# Mutating a nanobody against PhnH

The target is PhnH, a bacterial phosphonate C-P lyase system protein.

Target sequence: MRIPLQASASLSFQHQQARAYRTLLMAFAYPARLQQLEVGAMQACIDCLLDTATRVALSVGSHAWCERILATGAMLSSQPEWVFAGPALADLDSIPTGSREVPEEGATVVIGVEALSETALHTPGELCIGARGAGLKEPTLLFVSGLKRGVIEHHQAWHGEYPCGVDLLLCAGRQVVALPRHLTLELR

Starting nanobody, numbered sequentially along the chain: QVQLVETGGGLVQAGGSLRLSCAASGRPISDYIMAWFRQAPGTEREFVALIFDDGLALYADSVKGRFVISRDNDKNMAYLQMNSLKSEDTAIYYCGALDREKSVILVGSGSYDYWGQGTQVTVSS

Predicted structure:
């Protein structure tokens, strides 16, 4: 791979992007575990995961990110690979879940939330999510504020027969956590 | 409940322009994201453009740079200025309204709760 000369002046930016990308990969590899980024988590998801070959959809709650998402060259589509949504996402049945033949066509939903923690937040309306499944040695608790409970409740509905379903990425500030389709999620 | 009526369709030669209007009644359009979809015979309704209540607009790739969506909340109107029209733009154009508080997928026609009856645009070559 050849690096353009004008990109050499941004070498520290390229290293920052590479580190952000690795952190996002670690979020998927170690599901339900908070990962810490050096940049905003929503920004990292947009900058690292989208390109001109990527199909995206947007919800009302993603208004603040619309211009950045489109600047990546990603294509608006009713058959998205990535859905950028706010925490009140209600149109849960329209999200692609894939098929047994092409399970990878199940979408990943990226949701900006107010806060994420591995311990109680003690904020009004926080959710306590119990997670278990492959990639976890033992049941794990995750605390989220600023997310409608229906999103977590619907996660199991998206998951018909494995490997169909929808993966979730939750972003708060510089923190990200993946809740892949194979997990069993329980609101406590 | 909001009622929507489209006007401004017609026959136009390729390269020409048309301006569609969507008159809303019953509720102020400031409560809604306004959108235009179109449907050619034998196809599903296709997203054309949308405009948020604050004026931010998004466009389908096929119309970007040629069409301009706008809104006038004081007159309860939304508009679609269509320039550099092509034969593939021939369709029935529908105005749709989506409650701005509803967190749904913006480019899916199923997300929109209210529709006008449509106005025909025909582009001749």
């Amino acid at each position: 791979m050849r690096i353009p000369l004008q990109a050499s002046a941004s070498l520290s930016f390229q290293h920052q992007q590479a580190r952000a990308y690795r952190t996002l990969l670690m979020a998927f590899a170690y599901p339900a575990r908070l990962q810490q980024l050096e940049v905003g988590a929503m920004q990292a998801c947009i900058d690292c995961l989208l390109d001109t070959a990527t199909r995206v959809a947007l919800s009302v709650g993603s208004h603040a990110w619309c211009e950045r998402i489109l600047a990546t060259g990603a294509m608006l589509s009713s058959q998205p690979e990535w859905v950028f949504a706010g925490p009140a996402l209600a149109d849960l049945d329209s999200i692609p879940t894939g098929s047994r033949e092409v399970p990878e066509e199940g979408a990943t939903v990226v949701i900006g939330v107010e806060a994420l923690s591995e311990t109680a937040l003690h904020t009004p309306g926080e959710l306590c999510i119990g997670a278990r499944g492959a990639g976890l040695k033992e049941p794990t608790l995750l605390f989220v504020s600023g997310l409608k409970r229906g999103v977590i409740e619907h996660h199991q509905a998206w998951h018909g027969e494995y490997p169909c379903g929808v993966d979730l990425l939750l972003c708060a500030g510089r923190q990200v956590v993946a809740l892949p389709r194979h997990l069993t999620l329980e609101l406590r | 409940q909001v009622q929507l009526v489209e006007t401004g369709g017609g026959l136009v030669q390729a390269g020409g322009s048309l301006r569609l209007s969507c008159a809303a009644s019953g509720r102020p359009i400031s409560d809604y994201i306004m959108a235009w979809f179109r449907q050619a015979p034998g196809t599903e309704r296709e997203f054309v453009a949308l405009i948020f209540d604050d004026g931010l607009a998004l466009y389908a790739d096929s119309v970007k740079g040629r069409f301009v969506i706008s809104r006038d909340n004081d007159k309860n109107m939304a508009y679609l200025q269509m320039n550099s029209l092509k034969s593939e733009d021939t369709a029935i154009y529908y105005c749709g309204a989506l409650d701005r508080e509803k967190s749904v997928i913006l480019v899916g026609s199923g997300s929109y709760d209210y529709w006008g009856q449509g106005t025909q645009v025909t582009v001749s070559s």

All structures and binding outcomes here are predictions from modeled complexes, and none was measured.

## G108F

Let's talk about G108F, which was predicted to help binding. In the nanobody's CDR3, G108 had made no steady contact, whereas phenylalanine lay against target S78, P80 and S94, probably by covering surface that glycine could not reach. Binder I105 also gained contact with target V83, and framework D61 with target M75. This design became the parent.

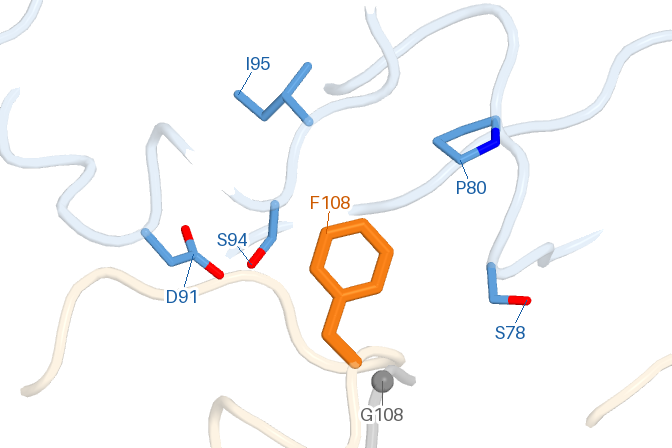
G108F with target S78, P80, D91, S94 and I95, showing the old side chain in gray, the new one in orange and target residues in blue. In every panel, a dashed line is a polar contact in that particular model; a bond that most other predictions lack is treated as absent in the text.

## R100S

In the computational screen, R100S was predicted to weaken binding sharply. Arginine and serine at this CDR3 position both only grazed target V60, so the contacts don't explain the drop. A long, positively charged side chain may matter for loop shape or overall electrostatics. The parent kept R100.

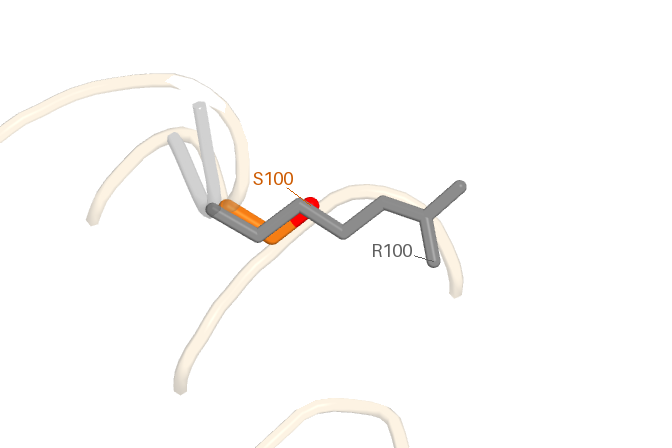
R100S, with the old binder laid onto the new pose and no target residue close enough to draw.

## F52Y, I105V and S111L

Placed together in the parent, F52Y, I105V and S111L seemed very unfavorable to predicted binding. In CDR2, Y52 kept phenylalanine's contacts with target H63 and C66. In CDR3, I105 had nestled against target V83, L89, D91 and I95, with a backbone hydrogen bond to D91, while the shorter valine only skimmed the area. L111 touched target D91 but lacked the hydroxyl for serine's hydrogen bond. Either loss could have mattered, and none of the mutations was kept.

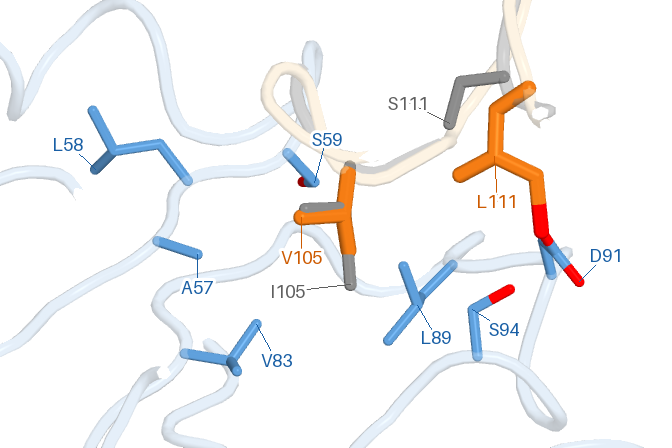
I105V and S111L with target A57, L58, S59, V83, L89, D91 and S94.

## D54N

The D54N variant was predicted to bind far worse and was dropped. D54, in CDR2, had hydrogen-bonded to H63 on a target helix. Asparagine is similar in size but neutral, so the carboxylate may have been important. The model could not place this variant confidently, which left that explanation tentative.

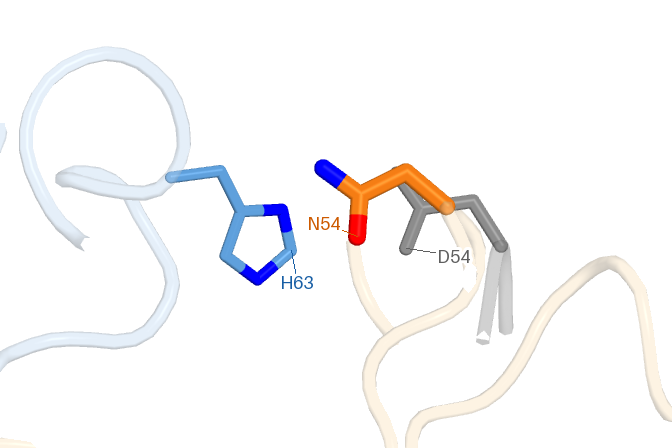
D54N with target H63.

## F52L, L56W and Y59H

As a variant of the parent, the design with F52L, L56W and Y59H was a weaker predicted binder and was set aside. Among these CDR2 residues, L52 kept target H63 but lost C66, and W56 kept both but lost E67. H59, like the tyrosine before it, only brushed target L76.

The binder also lost D54's hydrogen bond to target H63, along with L58's contact with target L70 and D61's with target M75. The mutations may have jointly unsettled CDR2's fit against the helix.

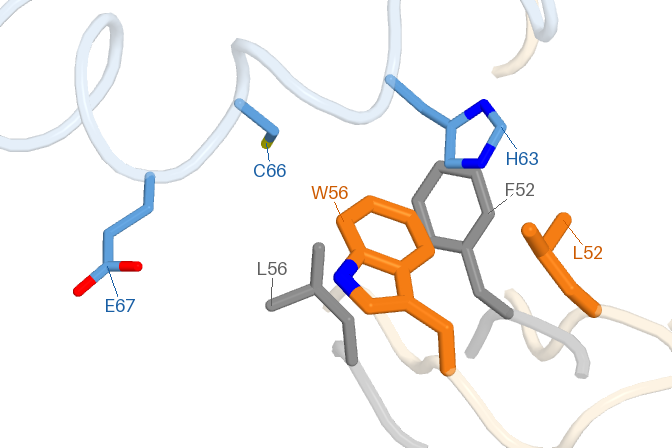
L56W and F52L with target H63, C66 and E67.

## L106R

Relative to the parent, L106R seemed to strongly disfavor complex formation in the model, so leucine stayed. This CDR3 residue had shared a backbone hydrogen bond with target strand residue L58 and rested against target L58, S59 and V60. A charged side chain probably suited that largely nonpolar patch poorly, though the variant's pose was too uncertain to say.

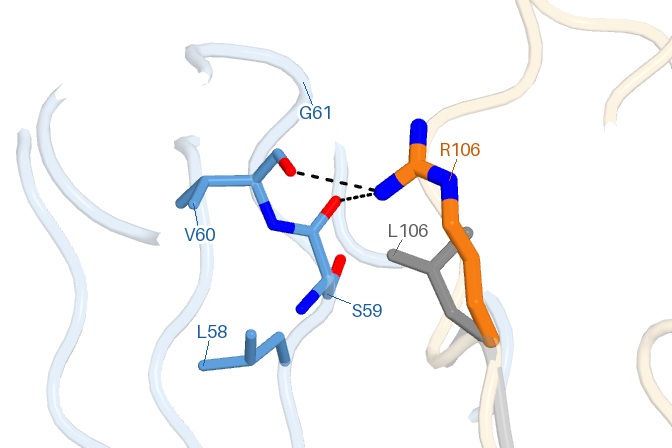
L106R with target L58, S59, V60 and G61.

## F52Y, V104G and G110S

Next came F52Y, V104G and G110S, together predicted to help binding. Y52 again kept target H63 and C66. In CDR3, G104 gave up valine's contact with target D91 but retained the backbone hydrogen bond to V60. Where G110 had made no steady contact, serine hydrogen-bonded to target D91 and S94.

Binder S111 added a backbone hydrogen bond to target D91, L98 met target V60, and F108 reached target I95, although S103 lost its hydrogen bond to the backbone of target L89. The richer network around D91 was a plausible source of the gain, but no mutation could be credited alone. All three entered the parent.

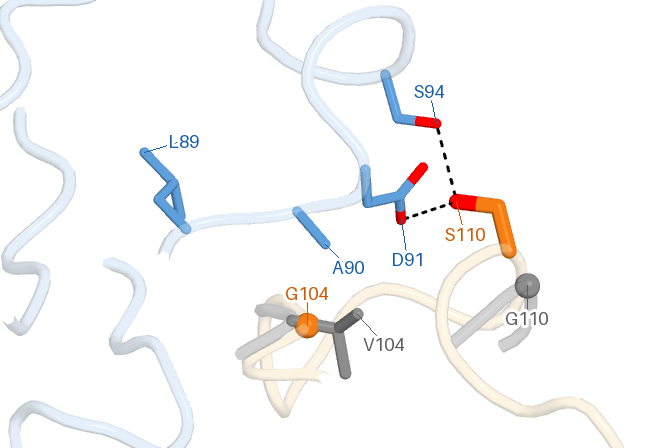
V104G and G110S with target L89, A90, D91 and S94.

## K102G

The screen predicted that K102G would strengthen binding, and it was carried forward. This CDR3 lysine had made no steady contact, and glycine only grazed target V60. Neighboring S103, however, gained packing against target A90, hinting at a small adjustment of the loop.

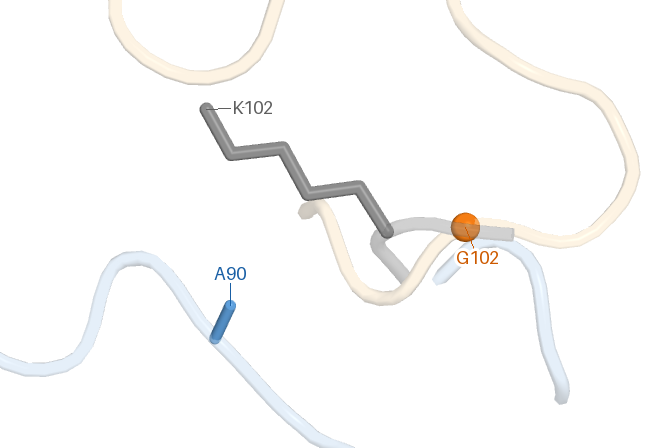
K102G with target A90.

## E101R

Placed in the parent, E101R seemed inconsequential for predicted binding. Neither side chain at this CDR3 position made steady contact with the target, which may be why even a charge reversal was tolerated. The parent kept E101.

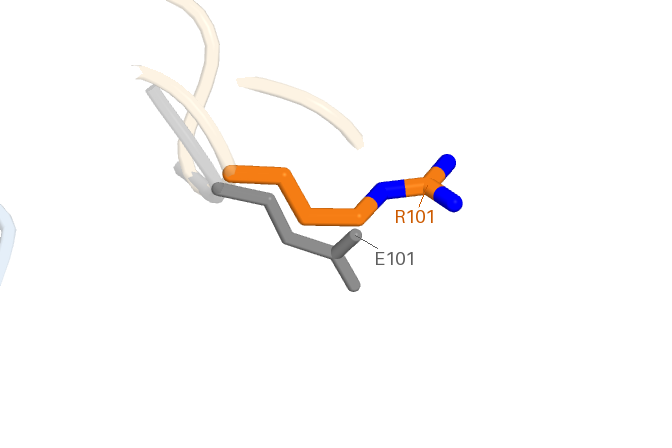
E101R, with no target residue close enough to draw.

## G104W, I105L and L106F

The variant with G104W, I105L and L106F was predicted to bind worse, despite several new CDR3 contacts. W104 added target A90 and D91. L105 kept isoleucine's L89 and I95 and spread to target L58, S59, V83 and D91. F106 traded target V60 for L76. The backbone hydrogen bonds at 104 and 106 survived, and binder Y52 gained one to the backbone of target V60.

However, binder F108 lost target P80 and I95, and binder L58 lost target L76. The extra bulk may have displaced better-fitting neighbors. The parent stayed as it was.

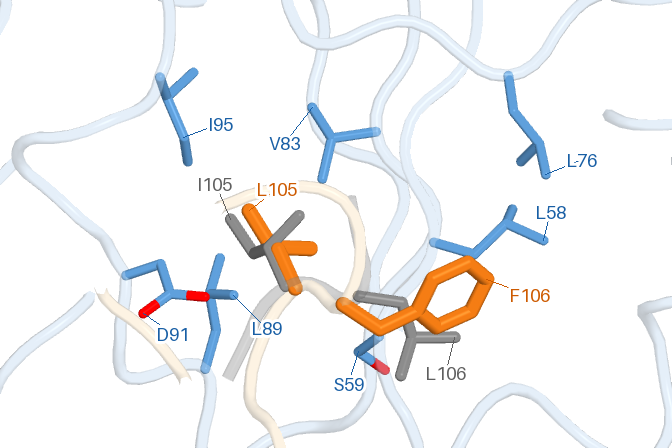
I105L and L106F with target L58, S59, L76, V83, L89, D91 and I95.

## L58Y, R100V and G104Y

Compared with the parent, the design with L58Y, R100V and G104Y was a much weaker predicted binder and was discarded. In CDR2, Y58 added target C66 to leucine's L70 and L76. Y104 kept its backbone bond to target V60 and added A90, while V100 still only skimmed V60.

Binder D54 lost its hydrogen bond to target H63, L56 lost target C66, and S103 lost target A90. Since R100S alone had fared badly, removing arginine was one suspect, but the tyrosines could also have contributed.

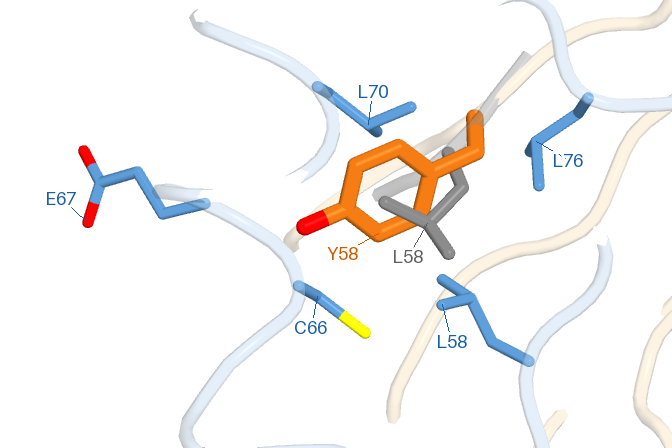
Binder L58Y with target L58, C66, E67, L70 and L76.

## D53W, R100K and S109P

Relative to the parent, D53W, R100K and S109P together seemed to favor complex formation in the model. In CDR2, D53 had made no steady contact, whereas tryptophan settled against target H63, whose ring can pair well with an aromatic side chain. K100 preserved the positive charge and slight touch on target V60. Position 109 in CDR3 made no steady contact before or after, though proline may have stiffened the loop.

Binder L56 lost target H63, and S103 lost packing against target A90. W53 offered the most visible explanation for the gain but was not tested alone. This design became the parent.

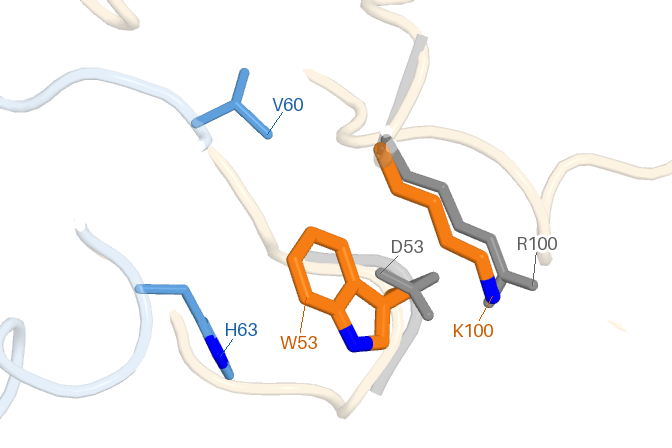
D53W and R100K with target V60 and H63.

## V107P

Now consider V107P, which left predicted binding about the same. This CDR3 valine had only brushed target A57, L76, S77 and S78. Proline fitted more closely against them, and binder S103 regained target A90, but the closer contacts brought no clear benefit. Valine stayed.

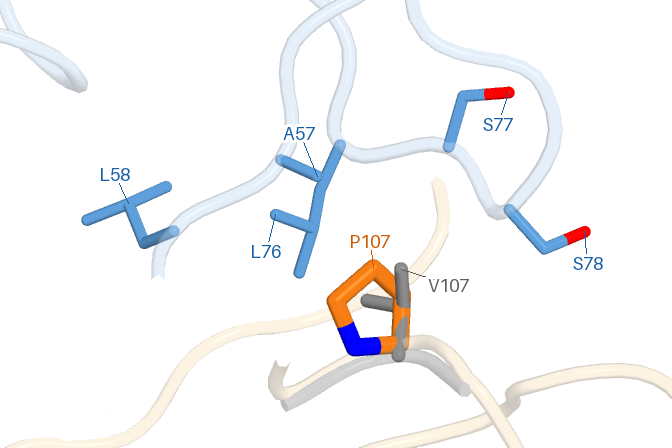
V107P with target A57, L58, L76, S77 and S78.

## L98Y, I105F and V107L

In the screen, L98Y, I105F and V107L together were predicted to weaken binding greatly. Within CDR3, Y98 kept target V60, F105 extended beyond target L89 and I95 to L58, S59, V83 and D91, and L107 pressed against target L76 and S77.

Despite some gains nearby, binder L106 lost packing against target L58, F108 lost target I95, and binder L58 lost target C66. Larger side chains may again have crowded the loop. None was kept.

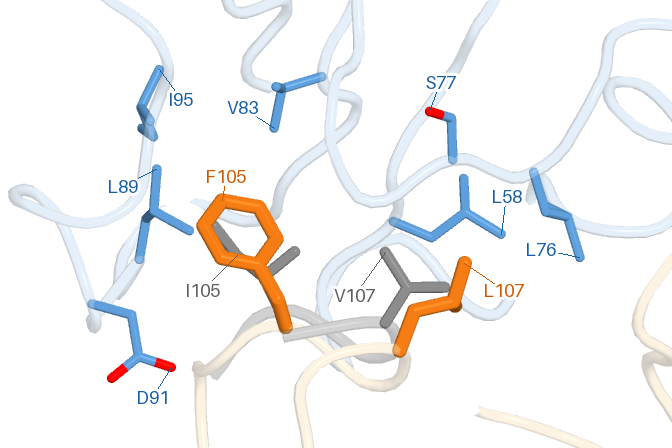
I105F and V107L with target L58, L76, S77, V83, L89, D91 and I95.

## I33V, L58A and G102K

Added to the parent, I33V, L58A and G102K seemed to make little difference to predicted binding. In CDR1, V33 loosened isoleucine's contact with target V60. A58 kept target L70 but lost C66 and L76, and K102 grazed target V60 as glycine had. Binder L106 also lost packing against V60.

These losses may have been offset as binder W53 reached target V60, and Y52 and S103 hydrogen-bonded to the backbones of target S59 and A88, respectively. The result also suggested that glycine at 102 was not essential. The parent was retained.

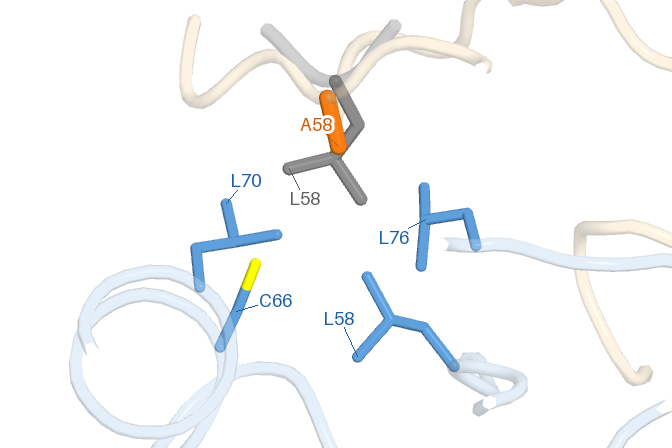
Binder L58A with target L58, C66, L70 and L76.

## S111Y

The S111Y variant was predicted to bind worse and was not kept. This CDR3 serine had hydrogen-bonded to target D91 through both side chain and backbone, whereas tyrosine only brushed target D91, D93 and S94. Binder S110 also lost its bond to D91, and S103 lost its backbone bond to target A90. Together with the earlier design containing S111L, this suggested that a small hydrogen-bond donor fitted best.

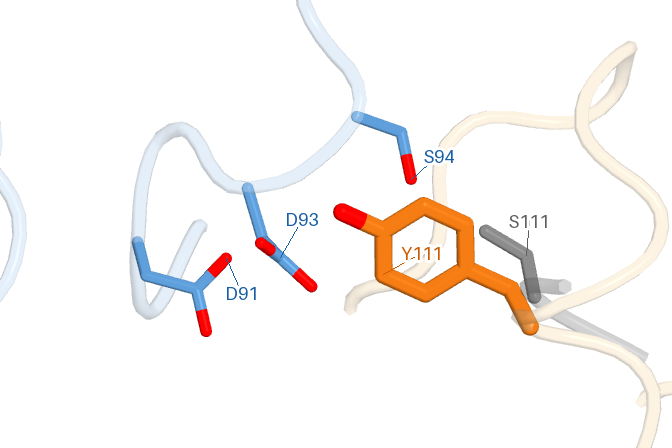
S111Y with target D91, D93 and S94.

## The final design

The best design overall carried F52Y, D53W, R100K, K102G, V104G, G108F, S109P and G110S. It was predicted to bind far better than the starting nanobody, with a confidently modeled interface.

Final sequence: QVQLVETGGGLVQAGGSLRLSCAASGRPISDYIMAWFRQAPGTEREFVALIYWDGLALYADSVKGRFVISRDNDKNMAYLQMNSLKSEDTAIYYCGALDKEGSGILVFPSSYDYWGQGTQVTVSS

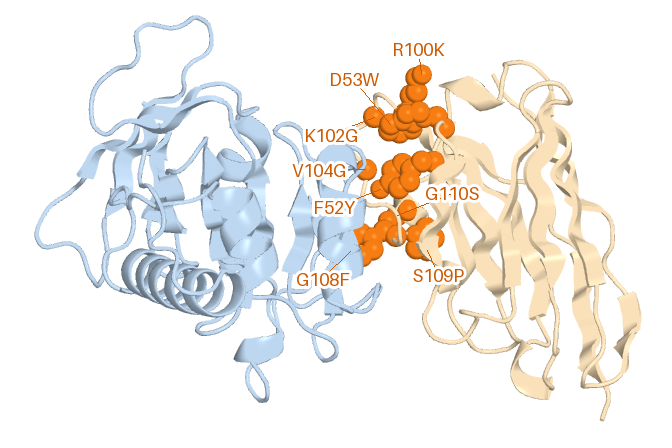
The whole final complex, with the target in pale blue, the binder in pale orange and side chains that differ from the start as orange spheres.

## What PhnH wants from a binder

Along the target helix bearing H63, C66 and E67, the predictions favored aspartate at binder position 54. The best designs surrounded it with aromatics at 52 and 53 and leucine at 56.

In CDR3, they favored leucine at 106 against target L58, S59 and V60, with backbone hydrogen bonds from binder 104 and 106 holding that stretch. Phenylalanine at 108 covered target S78, P80, S94 and I95, while serines at 110 and 111 supplied small donors for target D91. Every design that replaced binder I105, beside target L89 and I95, fared worse, though always with other mutations present. Position 100 seemed to prefer arginine or lysine despite making little contact.

The predictions argued against neutralizing 54 or 100, putting arginine at 106, enlarging 111, or combining bulky replacements around 104 to 107. Added contacts often came at the expense of existing ones.